# Mutating a nanobody against ribosomal protein uL23c

The target was large ribosomal subunit protein uL23c from Ochrophyta.

Target sequence: MENNTNNFLTLLNLIKYPCLTEKAINLYGNSQYTFIVDKSLTKIQIKFIIQKLFNVNILSVNTCNLPTKTRRVGKFIGKRSKYKKAYISLKEGEKIADLFN

Starting nanobody, numbered sequentially along the chain: QVQLVESGGGLVQAGDSLRLACAASGINFDIIVMGWFRQAPGKEREYIARIWWPGGYTYYADSVKGRYTISRDNAKNTAYLQMNSLKPEDTANYYCAAKVEIRLPDGFILPVYWGQGTQVTVSS

Here is the predicted structure of the unmutated complex.
């Protein structure tokens, strides 16, 4: 990545949740994690951010768009909460540790 | 360089409240996450709370959940730890830590910085 420190910070701001709670992690197994991210992030960008932020090796990233829900107040028009789930698979033996490590 | 300075510690009685602050200063940096740890005499350092800076997502250890609240002030690069219903077993040195992005001419680094600590003593 060329001298684009602004790219990392800009992309990082699009990660809504860095990782789930301990309970949620246990439900997904030791090597698979779920993040809620902005829909505009690509799999390559998600891989870059998570690998850099947590110093881990990612085997794969899969994304699934969240369904758009209709609320009685509004469609919701102008709502830009269209996030997606990112399913992160790590190399065997790796796990996402605390952010302070 | 980034420096973290904790404040707000002191001596209080059981049942009291205290608010700790951790202010980050420096140039060409942005905070990614701040957290609080504590260490009682003769014990290992305990991770107690953190706040994800971009989205404000929080985490608390079971030992403090419901009594402590972490928050942030983006304009001041400061995290706060509100400690309610304090107990004598909460007596410890409280340390903040931050993971930050430091911008460089040709890239960036993501170091972790630690504060010097502030003492909280809760008497019965």
């Amino acid at each position: 990545m060329e001298n684009n420190t602004n790219n990392f910070l800009t992309l990082l701001n699009l990660i809504k949740y860095p990782c789930l709670t301990e309970k949620a992690i246990n439900l997904y197994g030791n090597s698979q994690y779920t993040f809620i991210v902005d829909k505009s992030l690509t799999k390559i960008q998600i891989k870059f951010i998570i690998q850099k932020l947590f110093n881990v090796n990612i085997l794969s990233v899969n994304t699934c768009n969240l369904p758009t829900k209709t609320r009685r107040v509004g469609k919701f028009i102008g709502k830009r909460s269209k996030y997606k789930k990112a399913y992160i698979s790590l190399k065997e033996g790796e796990k996402i540790a605390d952010l302070f490590n | 360089q980034v420096q973290l300075v904790e404040s707000g510690g002191g001596l209080v009685q059981a049942g009291d409240s205290l608010r700790l602050a951790c202010a980050a200063s420096g140039i060409n940096f942005d905070i990614i996450v701040m957290g609080w740890f504590r260490q009682a005499p003769g014990k290992e350092r305990e991770y107690i709370a953190r706040i994800w800076w971009p989205g404000g997502y929080t985490y608390y250890a079971d030992s403090v959940k419901g009594r402590y609240t972490i928050s942030r002030d983006n304009a001041k690069n400061t995290a706060y730890l509100q400690m309610n219903s304090l107990k004598p077993e909460d007596t410890a040195n409280y340390y903040c830590a931050a993971k930050v992005e430091i911008r460089l001419p040709d890239g960036f680094i993501l170091p972790v910085y630690w504060g010097q600590g502030t003492q909280v003593t809760v008497s019965s």

All structures and binding effects described here were computed, not measured.

## G35N and Y57D

With G35N and Y57D, the modelled interface deteriorated sharply, and no reliable pose emerged. Gly35 in CDR1 had grazed the target's Phe100, while Tyr57 in CDR2 had rested on the target's Tyr17. Polar replacements may suit these aromatic neighbours poorly, but either mutation could have been responsible.

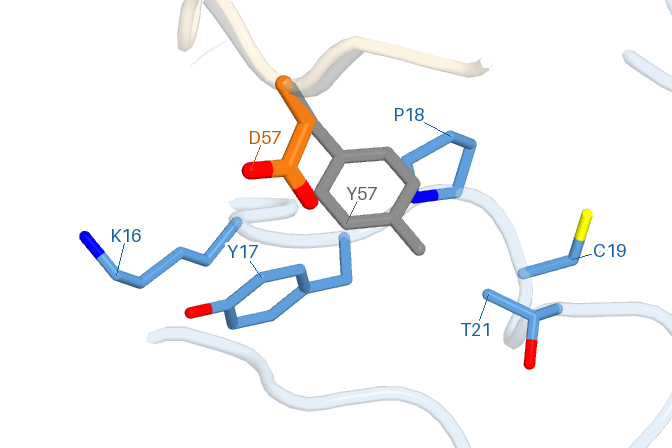
Y57D overlaid on the earlier pose near target Lys16, Tyr17 and Pro18, with the old side chain gray, the new one orange and target residues blue. These views use one predicted model apiece and draw its polar contacts as dashes; the text follows the consensus of the predictions, so the two can differ.

## V33A

V33A alone made the modelled interface deteriorate severely. Val33 in CDR1 had packed against the target's Leu99 and Phe100, and the alanine variant could not be placed with confidence. The starting design may have depended on that hydrophobic contact.

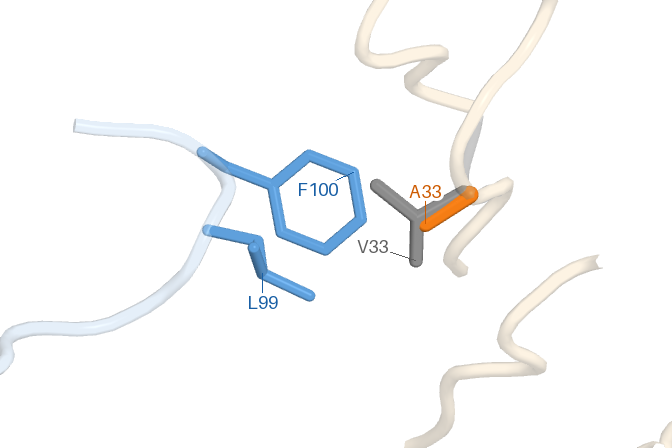
V33A overlaid on the earlier pose beside target Leu99 and Phe100.

## K99W

The modelled interface deteriorated greatly with K99W, leaving no credible pose. Lys99 in CDR3 had touched the target's Leu53 and hydrogen-bonded to the backbone of the target's Leu99. A rigid, bulky indole probably could not reproduce the reach of lysine's slender chain and terminal amine.

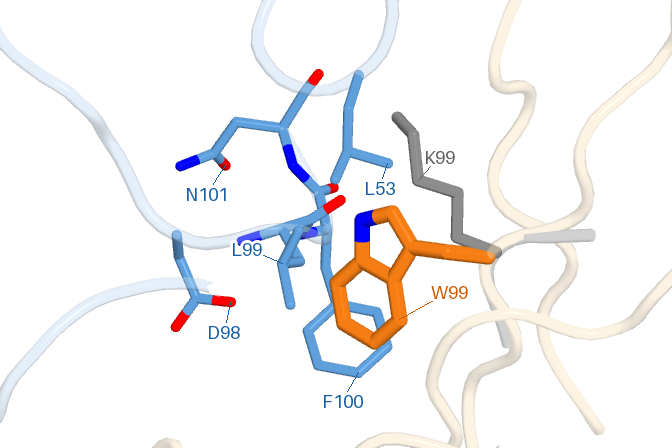
K99W overlaid on the earlier pose near target Leu53, Leu99 and Phe100.

## V33F and G107Y

Pairing V33F with G107Y brought a steep deterioration in the modelled interface, and the pose became uncertain. Phenylalanine might have crowded the target's Leu99 and Phe100, where valine had fitted. Gly107 in CDR3 had only brushed the target's Thr5, but replacing a glycine can restrict a loop's shape, so neither explanation could be singled out.

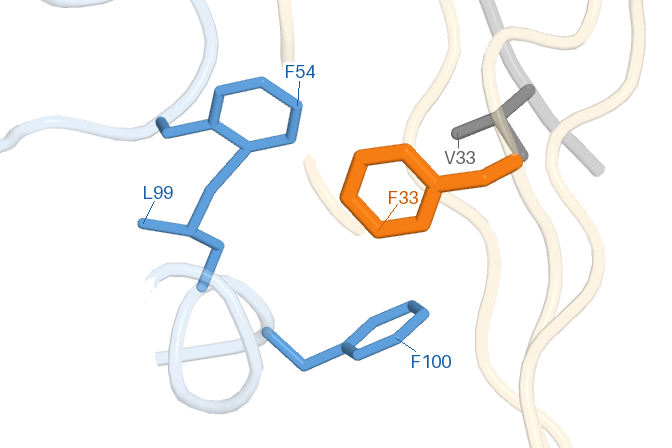
V33F beside target Phe54, Leu99 and Phe100.

## V33F, A97P and L110E

Under V33F, A97P and L110E, the modelled interface again deteriorated sharply, with no dependable pose. Besides enlarging residue 33, this variant altered two CDR3 contacts: Ala97 against the target's Phe100, and Leu110 against its Phe8 and Lys52. Proline constrains the backbone and glutamate is costly to bury beside an aromatic ring, so any of the three could have contributed.

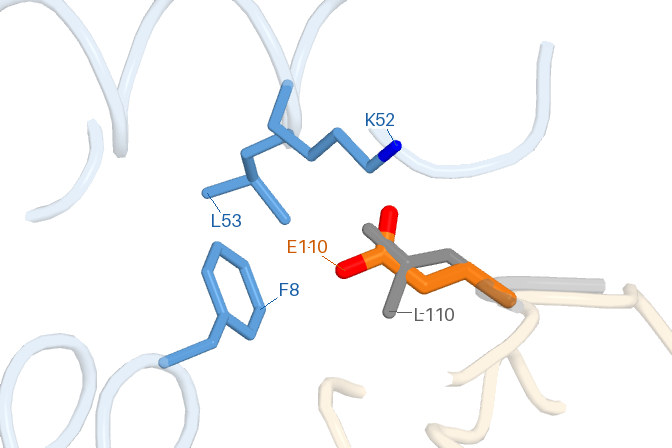
L110E overlaid on the earlier pose near target Phe8, Lys52 and Leu53.

## V33A, G55R and E101L

Together, V33A, G55R and E101L improved the modelled interface, and this variant became the best design so far. In CDR3, Glu101 had scarcely reached the target's Thr5, Phe8 and Leu9, whereas leucine packed against all three, a plausible match for a largely nonpolar helix face. In CDR2, Gly55 had skimmed the target's Lys16. Arginine instead packed on the target's Asn13 and hydrogen-bonded to its backbone, although it lay near the like charge of the target's Lys82.

Ala33 kept contact with the target's Phe100 but not its Leu99. The binder's Lys99 also gained contact with that Phe100, and its Arg103 bonded to the target's Asn6. Since V33A had been harmful alone, its companions presumably compensated, though their separate contributions remained unknown.

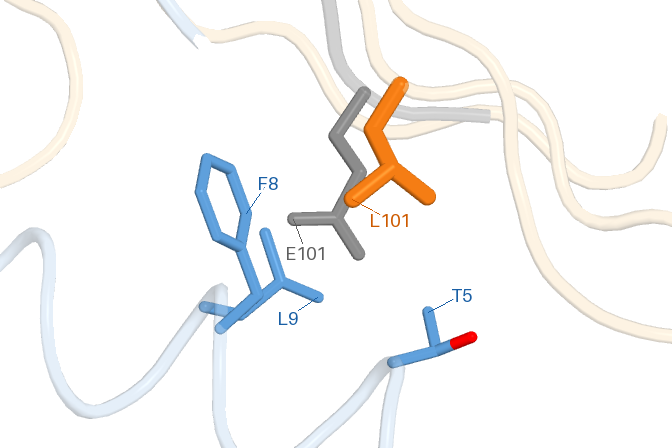
E101L beside target Thr5, Phe8 and Leu9.

## I32F and V112Y

I32F with V112Y caused the modelled interface to deteriorate drastically against the new best design so far. Ile32 in CDR1 had sat against the target's Leu12 and Leu53, and Val112 in CDR3 against its Phe100. No trustworthy pose remained, perhaps because one or both sites lacked room for a ring.

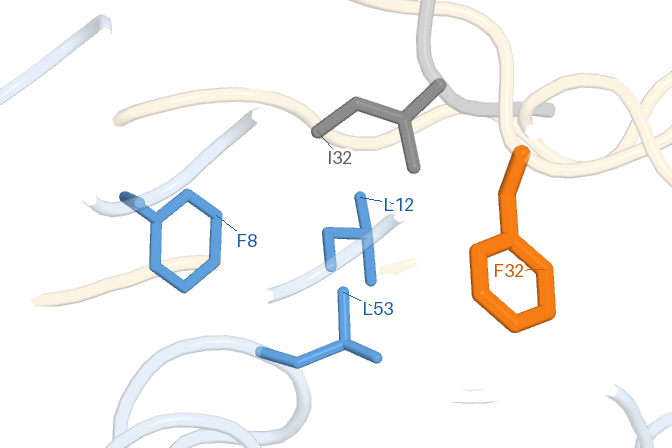
I32F beside target Phe8, Leu12 and Leu53.

## K99A

With K99A, the modelled interface deteriorated. In the best design so far, the binder's Lys99 packed on the target's Leu53 and hydrogen-bonded to its backbone. Alanine lost both interactions while still touching the target's Leu99 and Phe100. New contacts from the binder's Trp52 to target Tyr17 and from Trp114 to target Phe100 did not make up the difference, suggesting that lysine's length and amine mattered.

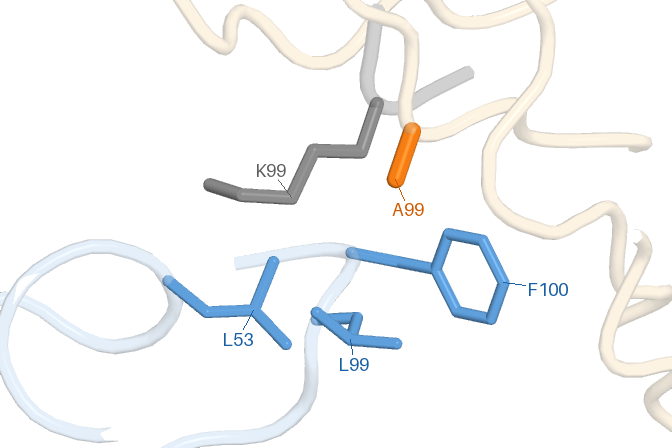
K99A near target Leu53, Leu99 and Phe100.

## R103H and F108L

The CDR3 mutations R103H and F108L also made the modelled interface deteriorate. Arg103 had formed a salt bridge with the target's Glu2 and a hydrogen bond with its Asn6. The shorter, usually neutral histidine kept only the packing on target Thr5. Leu108 lost phenylalanine's contact with that threonine, but still met the target's Phe8 and Lys52 and added a backbone hydrogen bond to the latter. The losses at either position could have outweighed the gains.

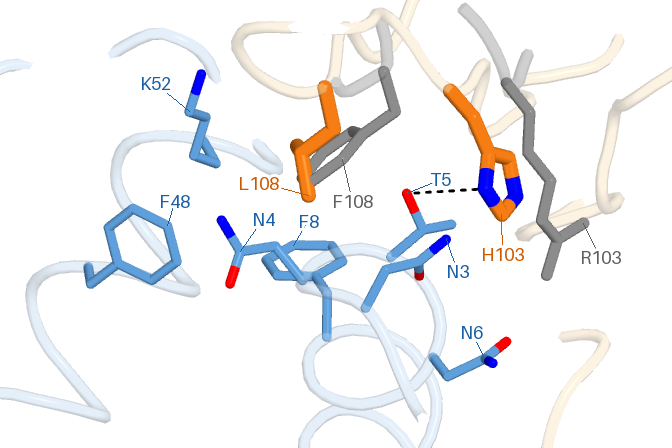
F108L and R103H near target Thr5, Asn6, Phe8 and Lys52.

## G35T and P54T

The modelled interface deteriorated when G35T and P54T were combined. Thr35 packed on the target's Phe100 more fully than glycine had, and the binder's Arg50 gained a salt bridge to target Asp98. However, Thr54 in CDR2 touched only the target's Asn13, where proline had also covered Leu12. The binder's Tyr47 lost target Phe100 and its Lys99 lost target Leu53, which suggested a wider shift in fit.

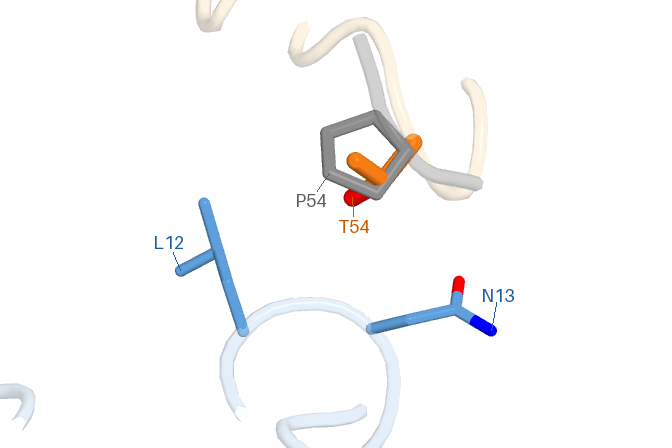
P54T beside target Leu12 and Asn13.

## K99R and L110R

Introducing K99R and L110R led the modelled interface to deteriorate. Arg99 hydrogen-bonded to the backbone of target Leu99 but gave up lysine's packing and its bond to target Leu53. Arg110 bonded to the backbone at the target's Lys52 and Leu53, yet lost leucine's contact with Phe8. The binder's Arg103 also lost its bond to target Asn6. The new hydrogen bonds apparently did not repay these losses.

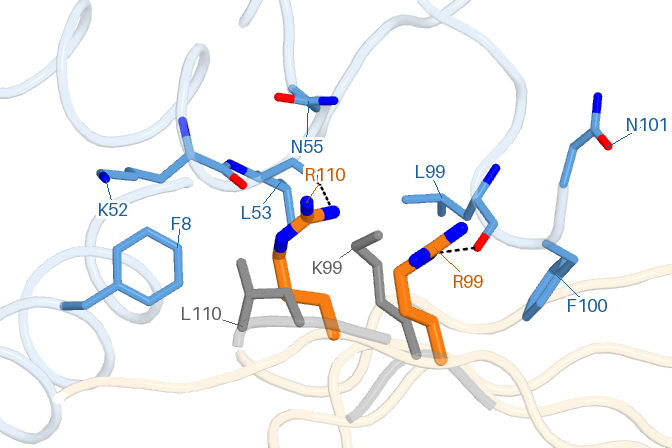
L110R and K99R near target Phe8, Lys52, Leu53, Leu99 and Phe100.

## G35L, Y57D and L110N

G35L, Y57D and L110N produced a severe deterioration of the modelled interface, with no convincing pose. Leucine added bulk near the target's Phe100, aspartate removed a ring that now lay on the target's Lys16, and asparagine put a polar group where Leu110 had met the target's Phe8, Lys52 and Leu53. Each was a plausible cause.

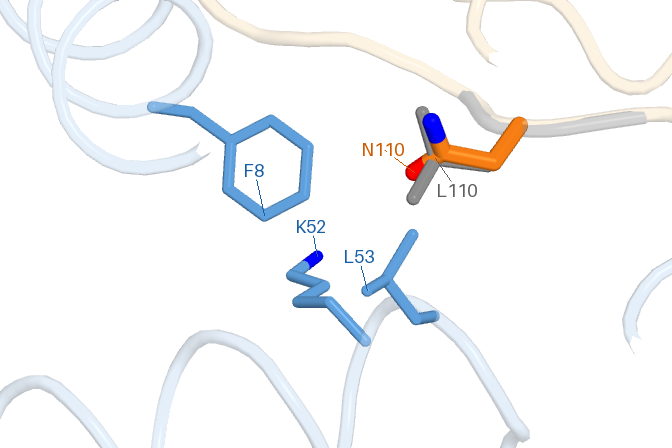
L110N overlaid on the earlier pose near target Phe8, Lys52 and Leu53.

## R50Y and D106S

With R50Y and D106S, the modelled interface improved, and both mutations were carried forward. Arg50 in CDR2 had packed on the target's Phe100. Tyrosine covered both Leu99 and Phe100 of the target and hydrogen-bonded to its Pro18 backbone, pairing a nonpolar ring with a polar tip. The binder's Arg55 shifted its packing from target Asn13 to Lys16, while Trp52 lost target Leu53 and Tyr57 lost target Lys16.

Residue 106 in CDR3 only grazed the target's Met1 before and after. The contacts therefore pointed toward Tyr50, although neither mutation was tested alone.

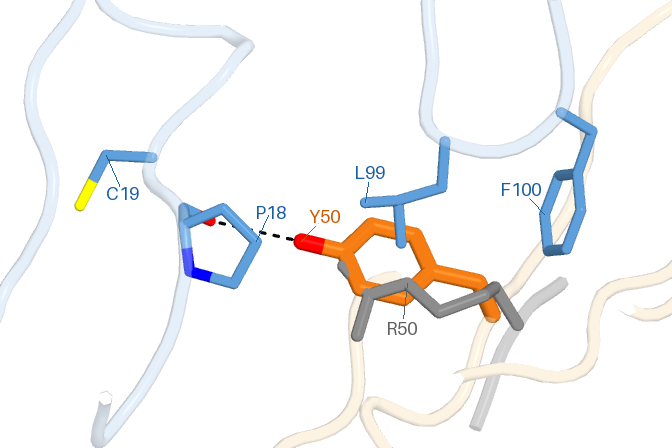
R50Y near target Pro18, Leu99 and Phe100.

## P54T

On its own, P54T made the modelled interface deteriorate relative to the updated best design so far. Threonine again kept the target's Asn13 and lost its Leu12. The binder's Tyr50 and Trp52 also lost their hydrogen bonds to the target backbone at Pro18 and Ile15, respectively. Proline's ring probably both supplied packing and helped hold CDR2 in shape.

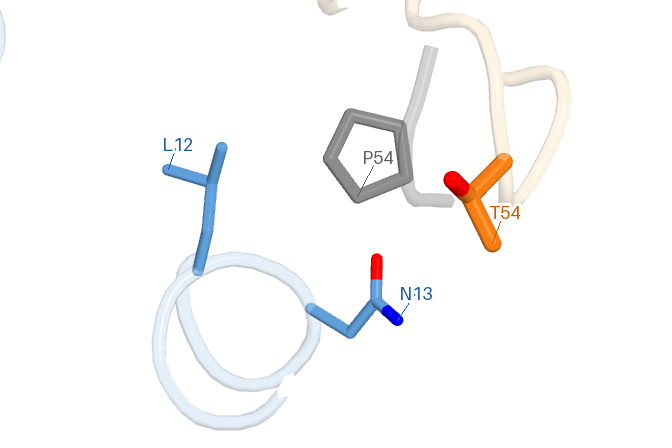
P54T next to target Leu12 and Asn13.

## Y50P and F108Y

Y50P and F108Y left the modelled interface essentially unchanged, and they were not retained. Pro50 still packed on the target's Leu99 and Phe100 but could not bond to Pro18. Tyr108 kept the target's Thr5 and Phe8 while losing Lys52, and the binder's Leu110 lost target Leu53. The contacts did not explain why these losses cost so little, but the hydrogen bond from position 50 appeared dispensable in this combination.

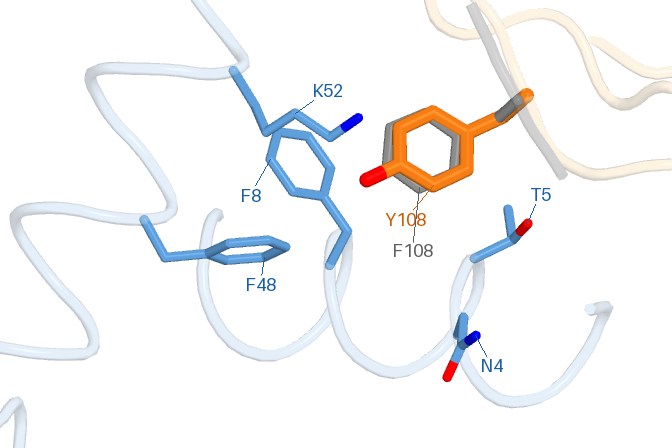
F108Y near target Thr5, Phe8 and Lys52.

## L110I

L110I improved the modelled interface and was kept. Isoleucine met the same target residues as leucine: Phe8, Lys52 and Leu53. Elsewhere, the framework's Phe37 gained contact with target Asp98, and the binder's Lys99 added a hydrogen bond to the backbone of target Leu99. Branching closer to the backbone may have adjusted how CDR3 sat while preserving its hydrophobic contact.

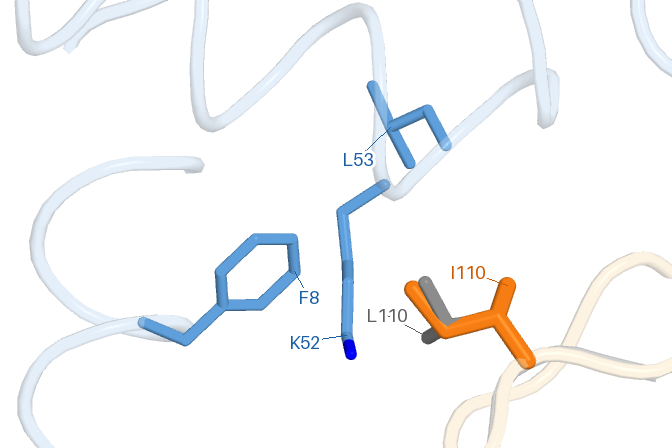
L110I beside target Phe8, Lys52 and Leu53.

## The resulting design

The best design overall carried V33A, R50Y, G55R, E101L, D106S and L110I. Its modelled interface was confidently predicted and greatly improved over the start.

Final sequence: QVQLVESGGGLVQAGDSLRLACAASGINFDIIAMGWFRQAPGKEREYIAYIWWPRGYTYYADSVKGRYTISRDNAKNTAYLQMNSLKPEDTANYYCAAKVLIRLPSGFIIPVYWGQGTQVTVSS

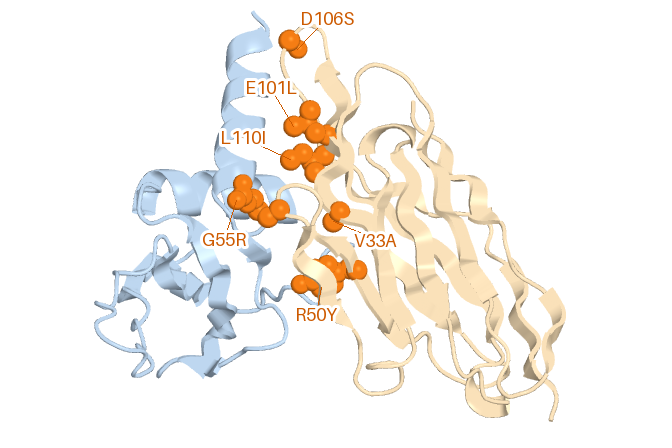
The final complex, with the target pale blue, the binder pale orange and the mutated side chains as orange spheres.

## What this target wants from a binder

The predictions favored hydrophobic coverage of two target regions. Around the target's Thr5, Phe8, Leu9, Leu12, Lys52 and Leu53, the binder used aliphatic side chains at Ile32, Leu101 and Ile110, a ring at Phe108 and a rigid Pro54. Around the target's Leu99 and Phe100, it combined the aromatic Phe37, Tyr47 and Tyr50 with the compact Ala33, Ala97 and Val112, although Ala33 was tolerated only alongside other mutations.

Well-placed polar groups complemented this packing in the models. The binder's Lys99 reached the target backbone at Leu53 and Leu99, and fared better than alanine or tryptophan. Trp52 bonded to the backbone of target Ile15 amid broad nonpolar contact, and Arg103 reached target Asn6.

The predictions argued against replacing the binder's Lys99 or Pro54. More tentatively, since these mutations came only in combinations, they disfavored large rings at binder positions 32, 33 and 112, any of the tested side chains at Gly35, aspartate at 57, and polar or charged residues at 110.